# Antibody mutations against a YozE SAM-like domain protein

The target is a YozE SAM-like domain-containing protein from Roseococcus.

Target sequence: MLSFQEYVETCRFEDSPEADFVQRAQADGRVAGASSWEELREYLEGELNADAEEMEAAKSVWQAFEQAQVR

Starting antibody Fv, numbered sequentially along each chain: VH: EVQLVQSGAEVKKPGDSLKISCKGSGYTFTNFFIGWVRQKPGKGLEWMGIIYPRNSNTRYSPSSLGQVSISVDKSISTAYLQWSSLKASDTAMYYCAREFNDPKRLFTRGAFGYWGQGTLVTVSS VL: QSVLTQPPSVSAAPGQKVTISCSGSNSNLGKPRVSWYQQLPETAPKLLIYENNKRPSGIPDRFSGSKSGTSATLGITGLQTGDEADYYCGTGKGSSSPRVFGTGTKVTVL

All structures and binding effects here are predictions from computer-built interfaces, not measurements.

## Round 1: VH F to N at position 107

Q: What happens when this aromatic CDR-H3 residue becomes small and polar?

A: The ranking is essentially unchanged, and the starting design remains the template. VH F107 lies against target D20, F21 and E54. The variant has no reliable pose, so how N compensates for the ring is unclear.

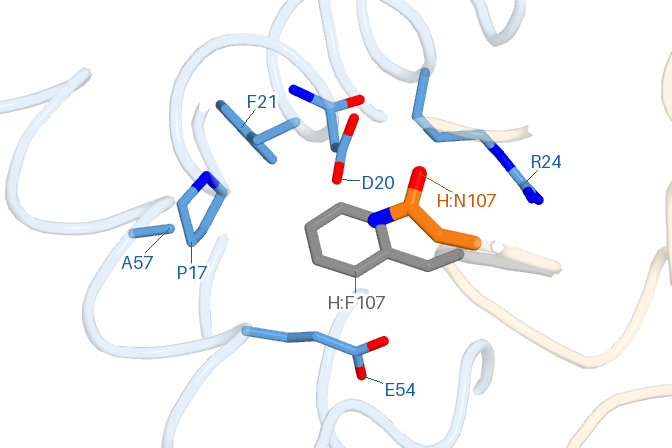
VH F to N at position 107 near target D20, F21 and E54, with the old side chain gray, the new one orange and target residues blue. Each close-up shows one of several predicted models, with close polar atoms joined by dashes; the description keeps to bonds found in a majority of the models.

## Round 2: VH F to L at position 107

Q: How does a nonpolar L fare in the same place?

A: It ranks lower and is dropped. L could in principle cover target F21 as the ring does, but its placement is uncertain. Since N is tolerated, hydrophobicity alone cannot explain this position.

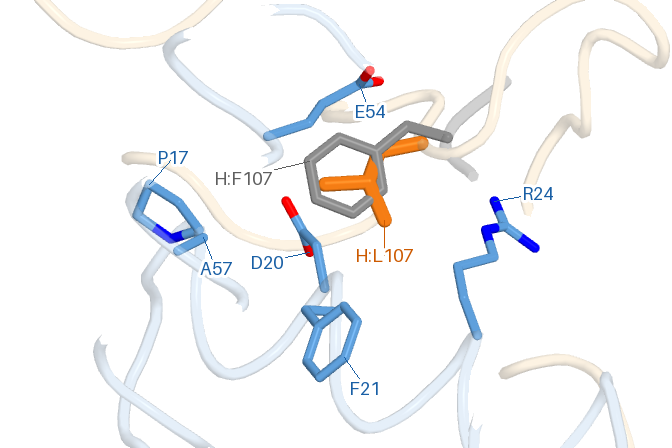
VH F to L at position 107, beside target D20, F21 and E54.

## Round 3: VH R to S at position 54

Q: What follows from shortening this CDR-H2 side chain?

A: A predicted loss follows. VH R54 forms a salt bridge with target E9 and both hydrogen-bonds to and rests against Q26. No dependable pose emerges, but S presumably lacks the reach and charge for those roles.

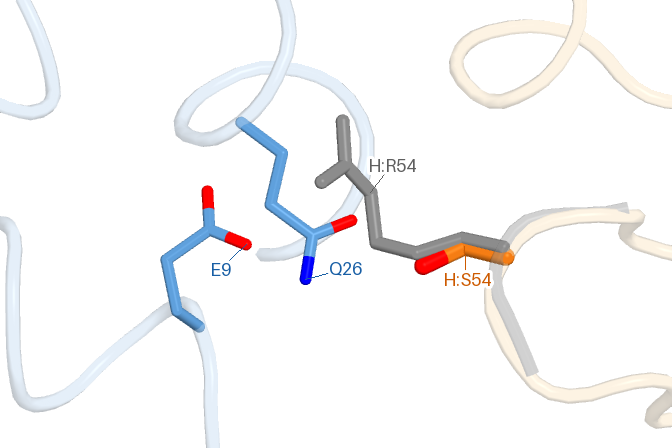
VH S54 laid onto the template's pose, near target E9 and Q26.

## Round 4: VH N to W at position 31, K to V at position 104, F to H at position 107

Q: How do one CDR-H1 and two CDR-H3 mutations act together?

A: The modelled interface deteriorates. In the template, VH N31 makes a backbone hydrogen bond to target Q23 and touches A27, VH K104 grazes E47 and L48, and VH F107 meets D20, F21 and E54. The new contacts are unresolved, and no single mutation can be blamed.

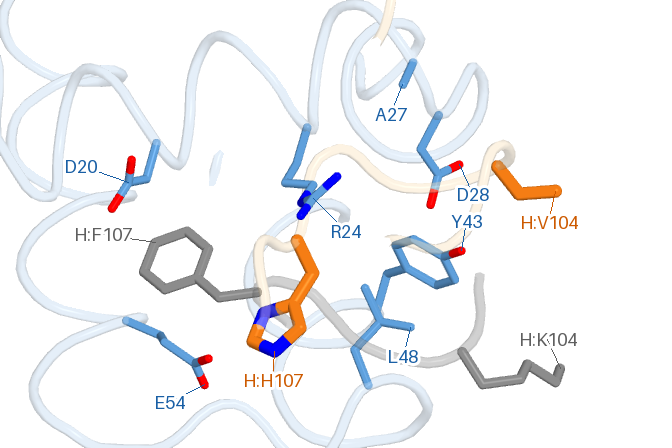
VH H107 and V104 laid onto the template's pose, with target D20, R24, L48 and E54.

## Round 5: VH L to W at position 106

Q: What does a larger hydrophobic residue do at this point in CDR-H3?

A: It is expected to reduce affinity. VH L106 nestles among target F21, R24, L44, L48 and E54, with a backbone hydrogen bond to R24. This largely nonpolar pocket may be too tight for W, though the variant's pose is uncertain.

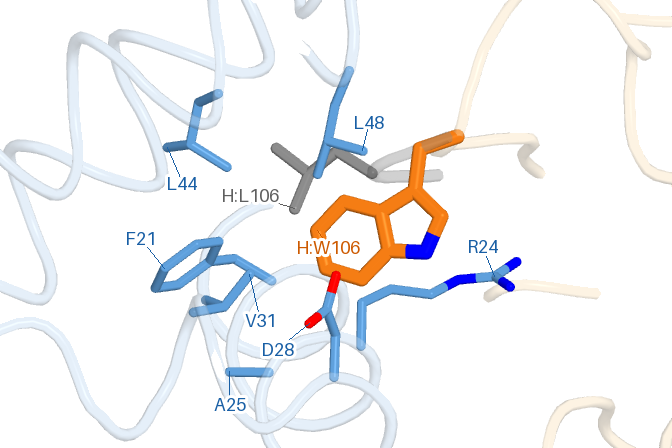
VH L to W at position 106, among target F21, R24, L44 and L48.

## Round 6: VH F to L at position 100

Q: What if this ring early in CDR-H3 becomes aliphatic?

A: The design ranks lower and has no trustworthy pose. VH F100 makes no lasting target contact, so contacts do not explain the result. The ring may support the loop's shape.

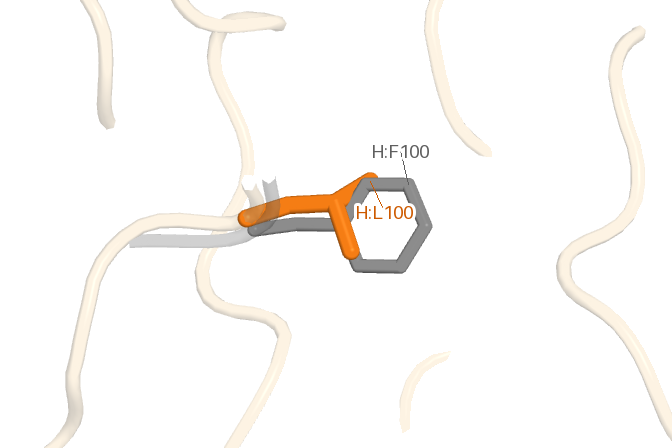
VH L100 laid onto the template's pose, with no target residue close enough to draw.

## Round 7: VH R to K at position 54

Q: How does another positive residue compare in CDR-H2?

A: The variant is expected to be a weaker binder, and it cannot be placed confidently. Charge alone seems insufficient: the flat, branched tip of R may serve target E9 and Q26 together better than the single amine of K.

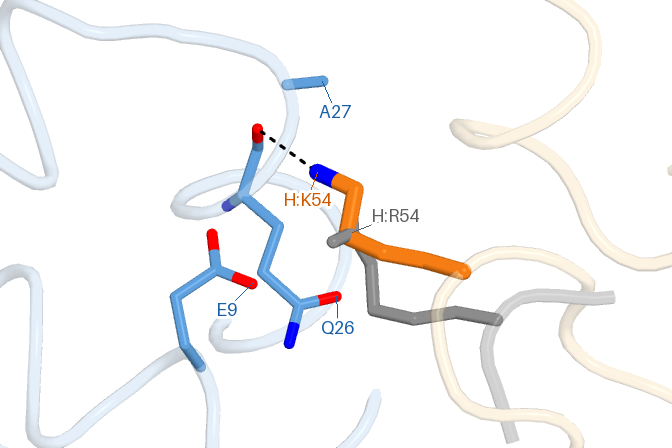
VH R to K at position 54, near target E9, Q26 and A27.

## Round 8: VL R to Y at position 33

Q: What comes of trading charge for a ring in CDR-L1?

A: The result is a predicted loss, so the template is still the starting design. VL R33 pairs with target E53. Although the new pose is unsettled, a neutral Y cannot form that salt bridge, which plausibly accounts for the drop.

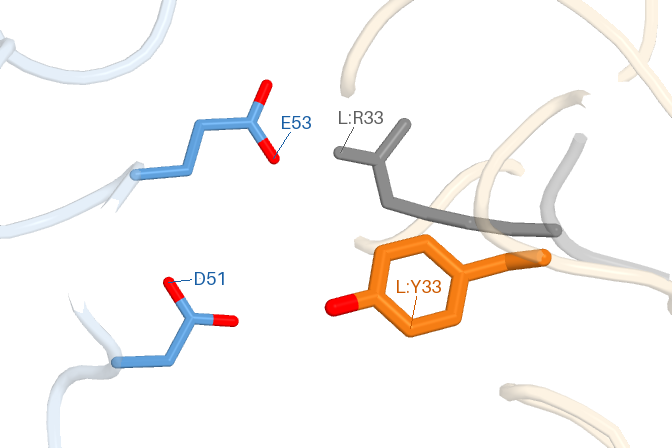
VL Y33 laid onto the template's pose, near target D51 and E53.

## Round 9: VH Y to T at position 52, R to K at position 54, F to V at position 107

Q: How do smaller side chains across CDR-H2 and CDR-H3 fare?

A: They rank lower, with no clear pose. VH Y52 normally leans on target Q23 and hydrogen-bonds to Q26, which T may be too short to do. However, VH K54 is already unfavorable alone, and the effects of T52 and V107 cannot be separated from it.

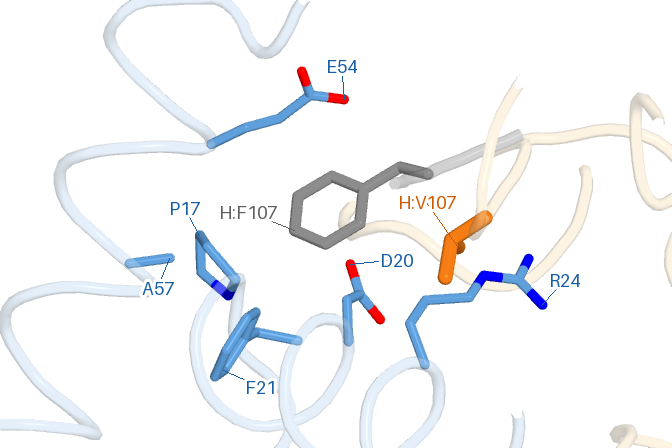
VH V107 laid onto the template's pose, near target D20, F21 and E54.

## Round 10: VL G to R at position 94

Q: What does a long, positive side chain do in CDR-L3?

A: It brings a large predicted gain, and this design becomes the template. VL G94 only brushes target D20. R94 forms a salt bridge with D15, hydrogen-bonds to its backbone, and lies along D15, S16, P17 and D20. Its length and charge appear well matched to this acidic stretch.

Elsewhere, VL S95 gains hydrogen bonds to target D20 and Q23, and the VH L106 backbone bonds to that of target L48. The salt bridges from VL R33 to target E53 and from VL R99 to target D15 disappear.

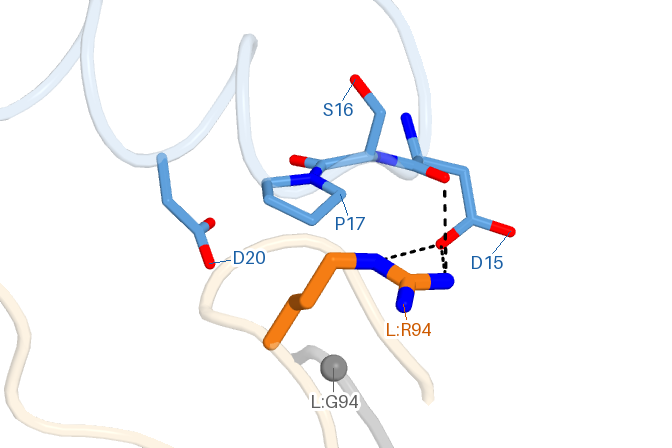
VL G to R at position 94, beside target D15, S16, P17 and D20.

## Round 11: VH R to Q at position 54, R to L at position 105, L to F at position 106

Q: What happens with less charge in the VH loops and an added ring?

A: The modelled interface deteriorates sharply, leaving no reliable pose. Neutral replacements cannot keep the salt bridges from VH R54 to target E9 or VH R105 to target E54. VH F106 may also crowd the pocket around target F21 and L48. Any of these could contribute.

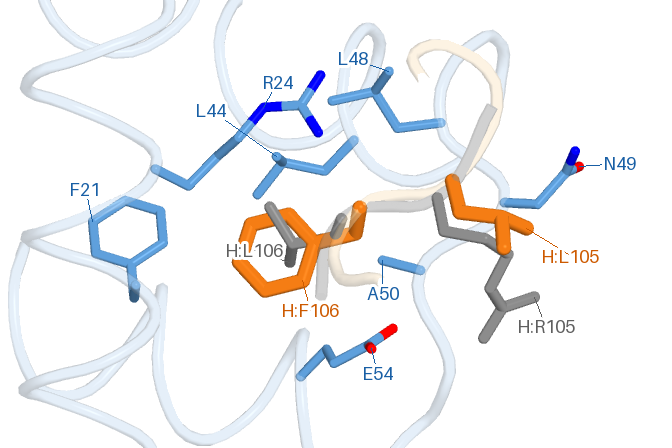
VH F106 and L105, with target F21, R24, L44, L48 and E54.

## Round 12: VH N to Y at position 101, D to S at position 102, F to L at position 107

Q: How does this reworking of CDR-H3 compare with the template?

A: It ranks higher, and all three mutations are carried forward. VH N101 and D102 hardly reach target R24. Now Y101 rests on R24 and A27 and hydrogen-bonds to Q23, while S102 makes a backbone hydrogen bond to R24. VH L107 keeps target D20 and E54 but loses F21, and VH R109 gains a salt bridge with target D51.

A broad ring plausibly suits this helix face, and removing D may help near an acidic target. Still, the gain belongs to the set, especially as L107 alone ranks lower in the starting design.

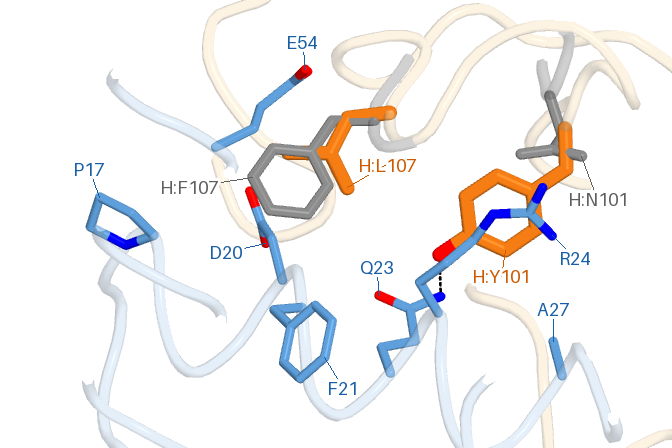
VH L107 and Y101, with target D20, F21, Q23, R24 and A27.

## Round 13: VL K to R at position 54

Q: What does a charge-preserving swap do in CDR-L2?

A: It is expected to enhance affinity and joins the template. VL K54 has no persistent target contact, and R54 only skims target N49. So faint a contact does little to explain the gain.

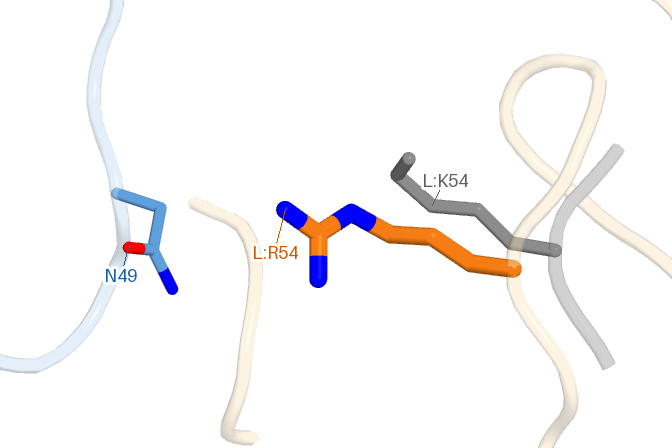
VL K to R at position 54, near target N49.

## Round 14: VL S to D at position 96

Q: What is the effect of an acidic residue here in CDR-L3?

A: The predicted loss is large. VL S96 hydrogen-bonds to target D15, whereas D96 holds no stable contact, probably because the two negative charges repel. Hydrogen bonds gained from VH N31 and E99 to target Q23 do not make up for it.

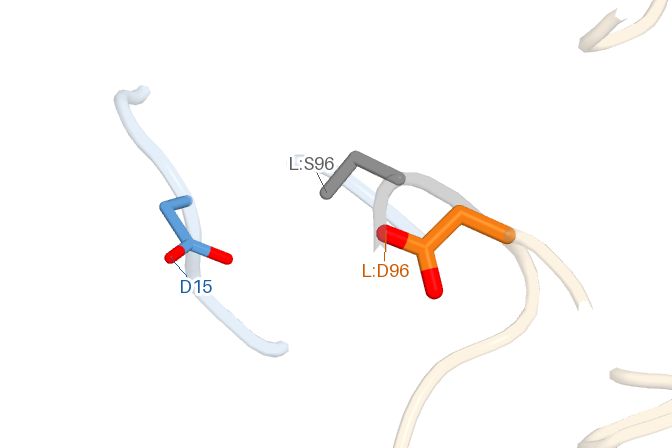
VL S to D at position 96, near target D15.

## Round 15: VH F to I at position 32, VH R to K at position 54, VL R to D at position 94

Q: How do these mutations in CDR-H1, CDR-H2 and CDR-L3 combine?

A: The design ranks far lower. VH I32 touches target A27 just as F32 does. VH K54 keeps the E9 salt bridge but loses the hydrogen bond to Q26. VL R94, which in this template lies against target S16 and D20, gives way to a negative charge close to D20.

Salt bridges also vanish from VH R59 to target D15, and from VH R105 and VL R33 to target D51. Repulsion at VL D94 is a likely contributor, though it is not tested alone.

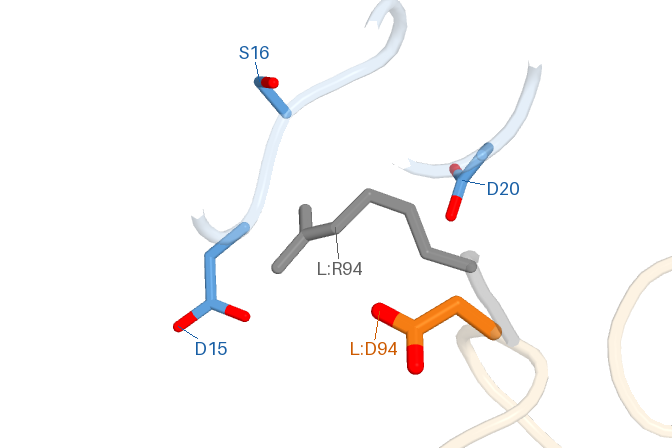
VL R to D at position 94, near target D15, S16 and D20.

## Round 16: VH F to Y at position 33, VH Y to G at position 101, VL G to A at position 30

Q: What results from these changes to CDR-H1, CDR-H3 and CDR-L1?

A: A much weaker binder is expected, and its pose is uncertain. VH G101 has no ring to cover target R24 and A27, and may loosen the loop. VH F33, which meets target Q23, and VL G30, which has no regular contact, change too, so the cause stays open.

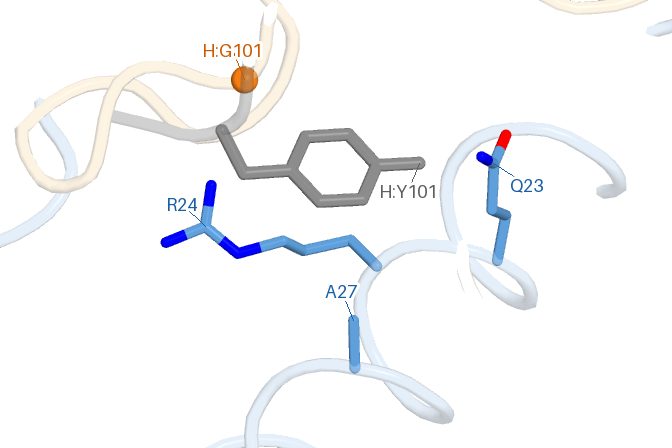
VH Y to G at position 101, beside target Q23, R24 and A27.

## Round 17: VH R to N at position 54, K to V at position 104, R to S at position 105

Q: How do neutral residues fare at these CDR-H2 and CDR-H3 positions?

A: They produce a steep predicted loss and no dependable pose. In the template, VH R54 engages target E9 and Q26, while VH K104 and R105 make hydrogen bonds with N49, and R105 pairs with D51 and E54. Stripping so much positive charge probably weakens attraction to these acidic patches.

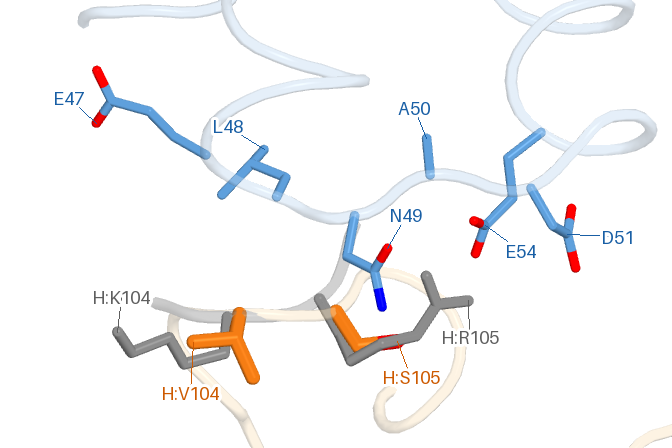
VH S105 and V104, with target L48, N49, D51 and E54.

## Round 18: VL P to Y at position 32

Q: What happens when a rigid CDR-L1 residue becomes aromatic?

A: The modelled interface deteriorates markedly, although neither residue steadily touches the target. VH R59 loses its salt bridge with target D15, and VH R105 and R109 lose theirs with D51. In exchange, VH Y101 hydrogen-bonds to target R24, and VL R94 meets P17 and pairs with D20. P may hold the loop in a shape that positions its neighbors.

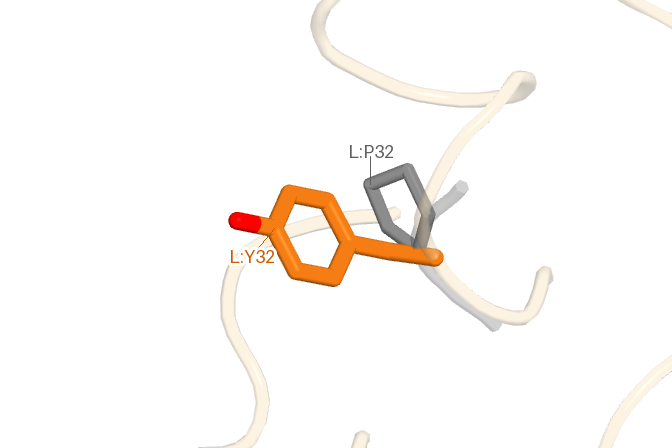
VL P to Y at position 32, with the template laid onto the new pose and no target residue close enough to draw.

## The resulting design

The best design is the template from round 13, which ranks far higher than the start and has a confidently predicted interface. It carries VH Y101, S102 and L107, plus VL R54 and R94.

Final sequence: VH: EVQLVQSGAEVKKPGDSLKISCKGSGYTFTNFFIGWVRQKPGKGLEWMGIIYPRNSNTRYSPSSLGQVSISVDKSISTAYLQWSSLKASDTAMYYCAREFYSPKRLLTRGAFGYWGQGTLVTVSS VL: QSVLTQPPSVSAAPGQKVTISCSGSNSNLGKPRVSWYQQLPETAPKLLIYENNRRPSGIPDRFSGSKSGTSATLGITGLQTGDEADYYCGTGKRSSSPRVFGTGTKVTVL

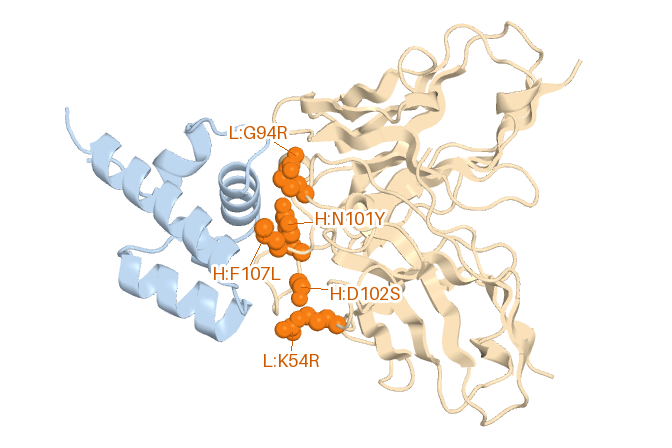
The whole final complex, with the target pale blue, the antibody pale orange and side chains that differ from the start as orange spheres.

## What this target wants

The predictions favor a compact hydrophobic anchor surrounded by positive charge. VH L106 fills the pocket formed by target F21, R24, L44 and L48. Aromatic VH F32, F33, Y52 and Y101 cover the helix bearing Q23, Q26 and A27. VH position 107 shows no simple side-chain preference.

Around this core, the models favor R at VH position 54 for target E9 and Q26, and R at VL position 94 for the stretch from D15 to D20, the clearest single gain. VH R59 and the small hydrogen-bond donor VL S96 engage target D15. VH R105, VH R109 and VL R33 meet the acidic patch around D51 and E54.

The predictions argue against acidic residues facing target D15 or D20, a bulky ring at VH position 106, and removal of the salt-bridging R residues. They also favor keeping VH F100 and VL P32, which seem to matter without steadily touching the target.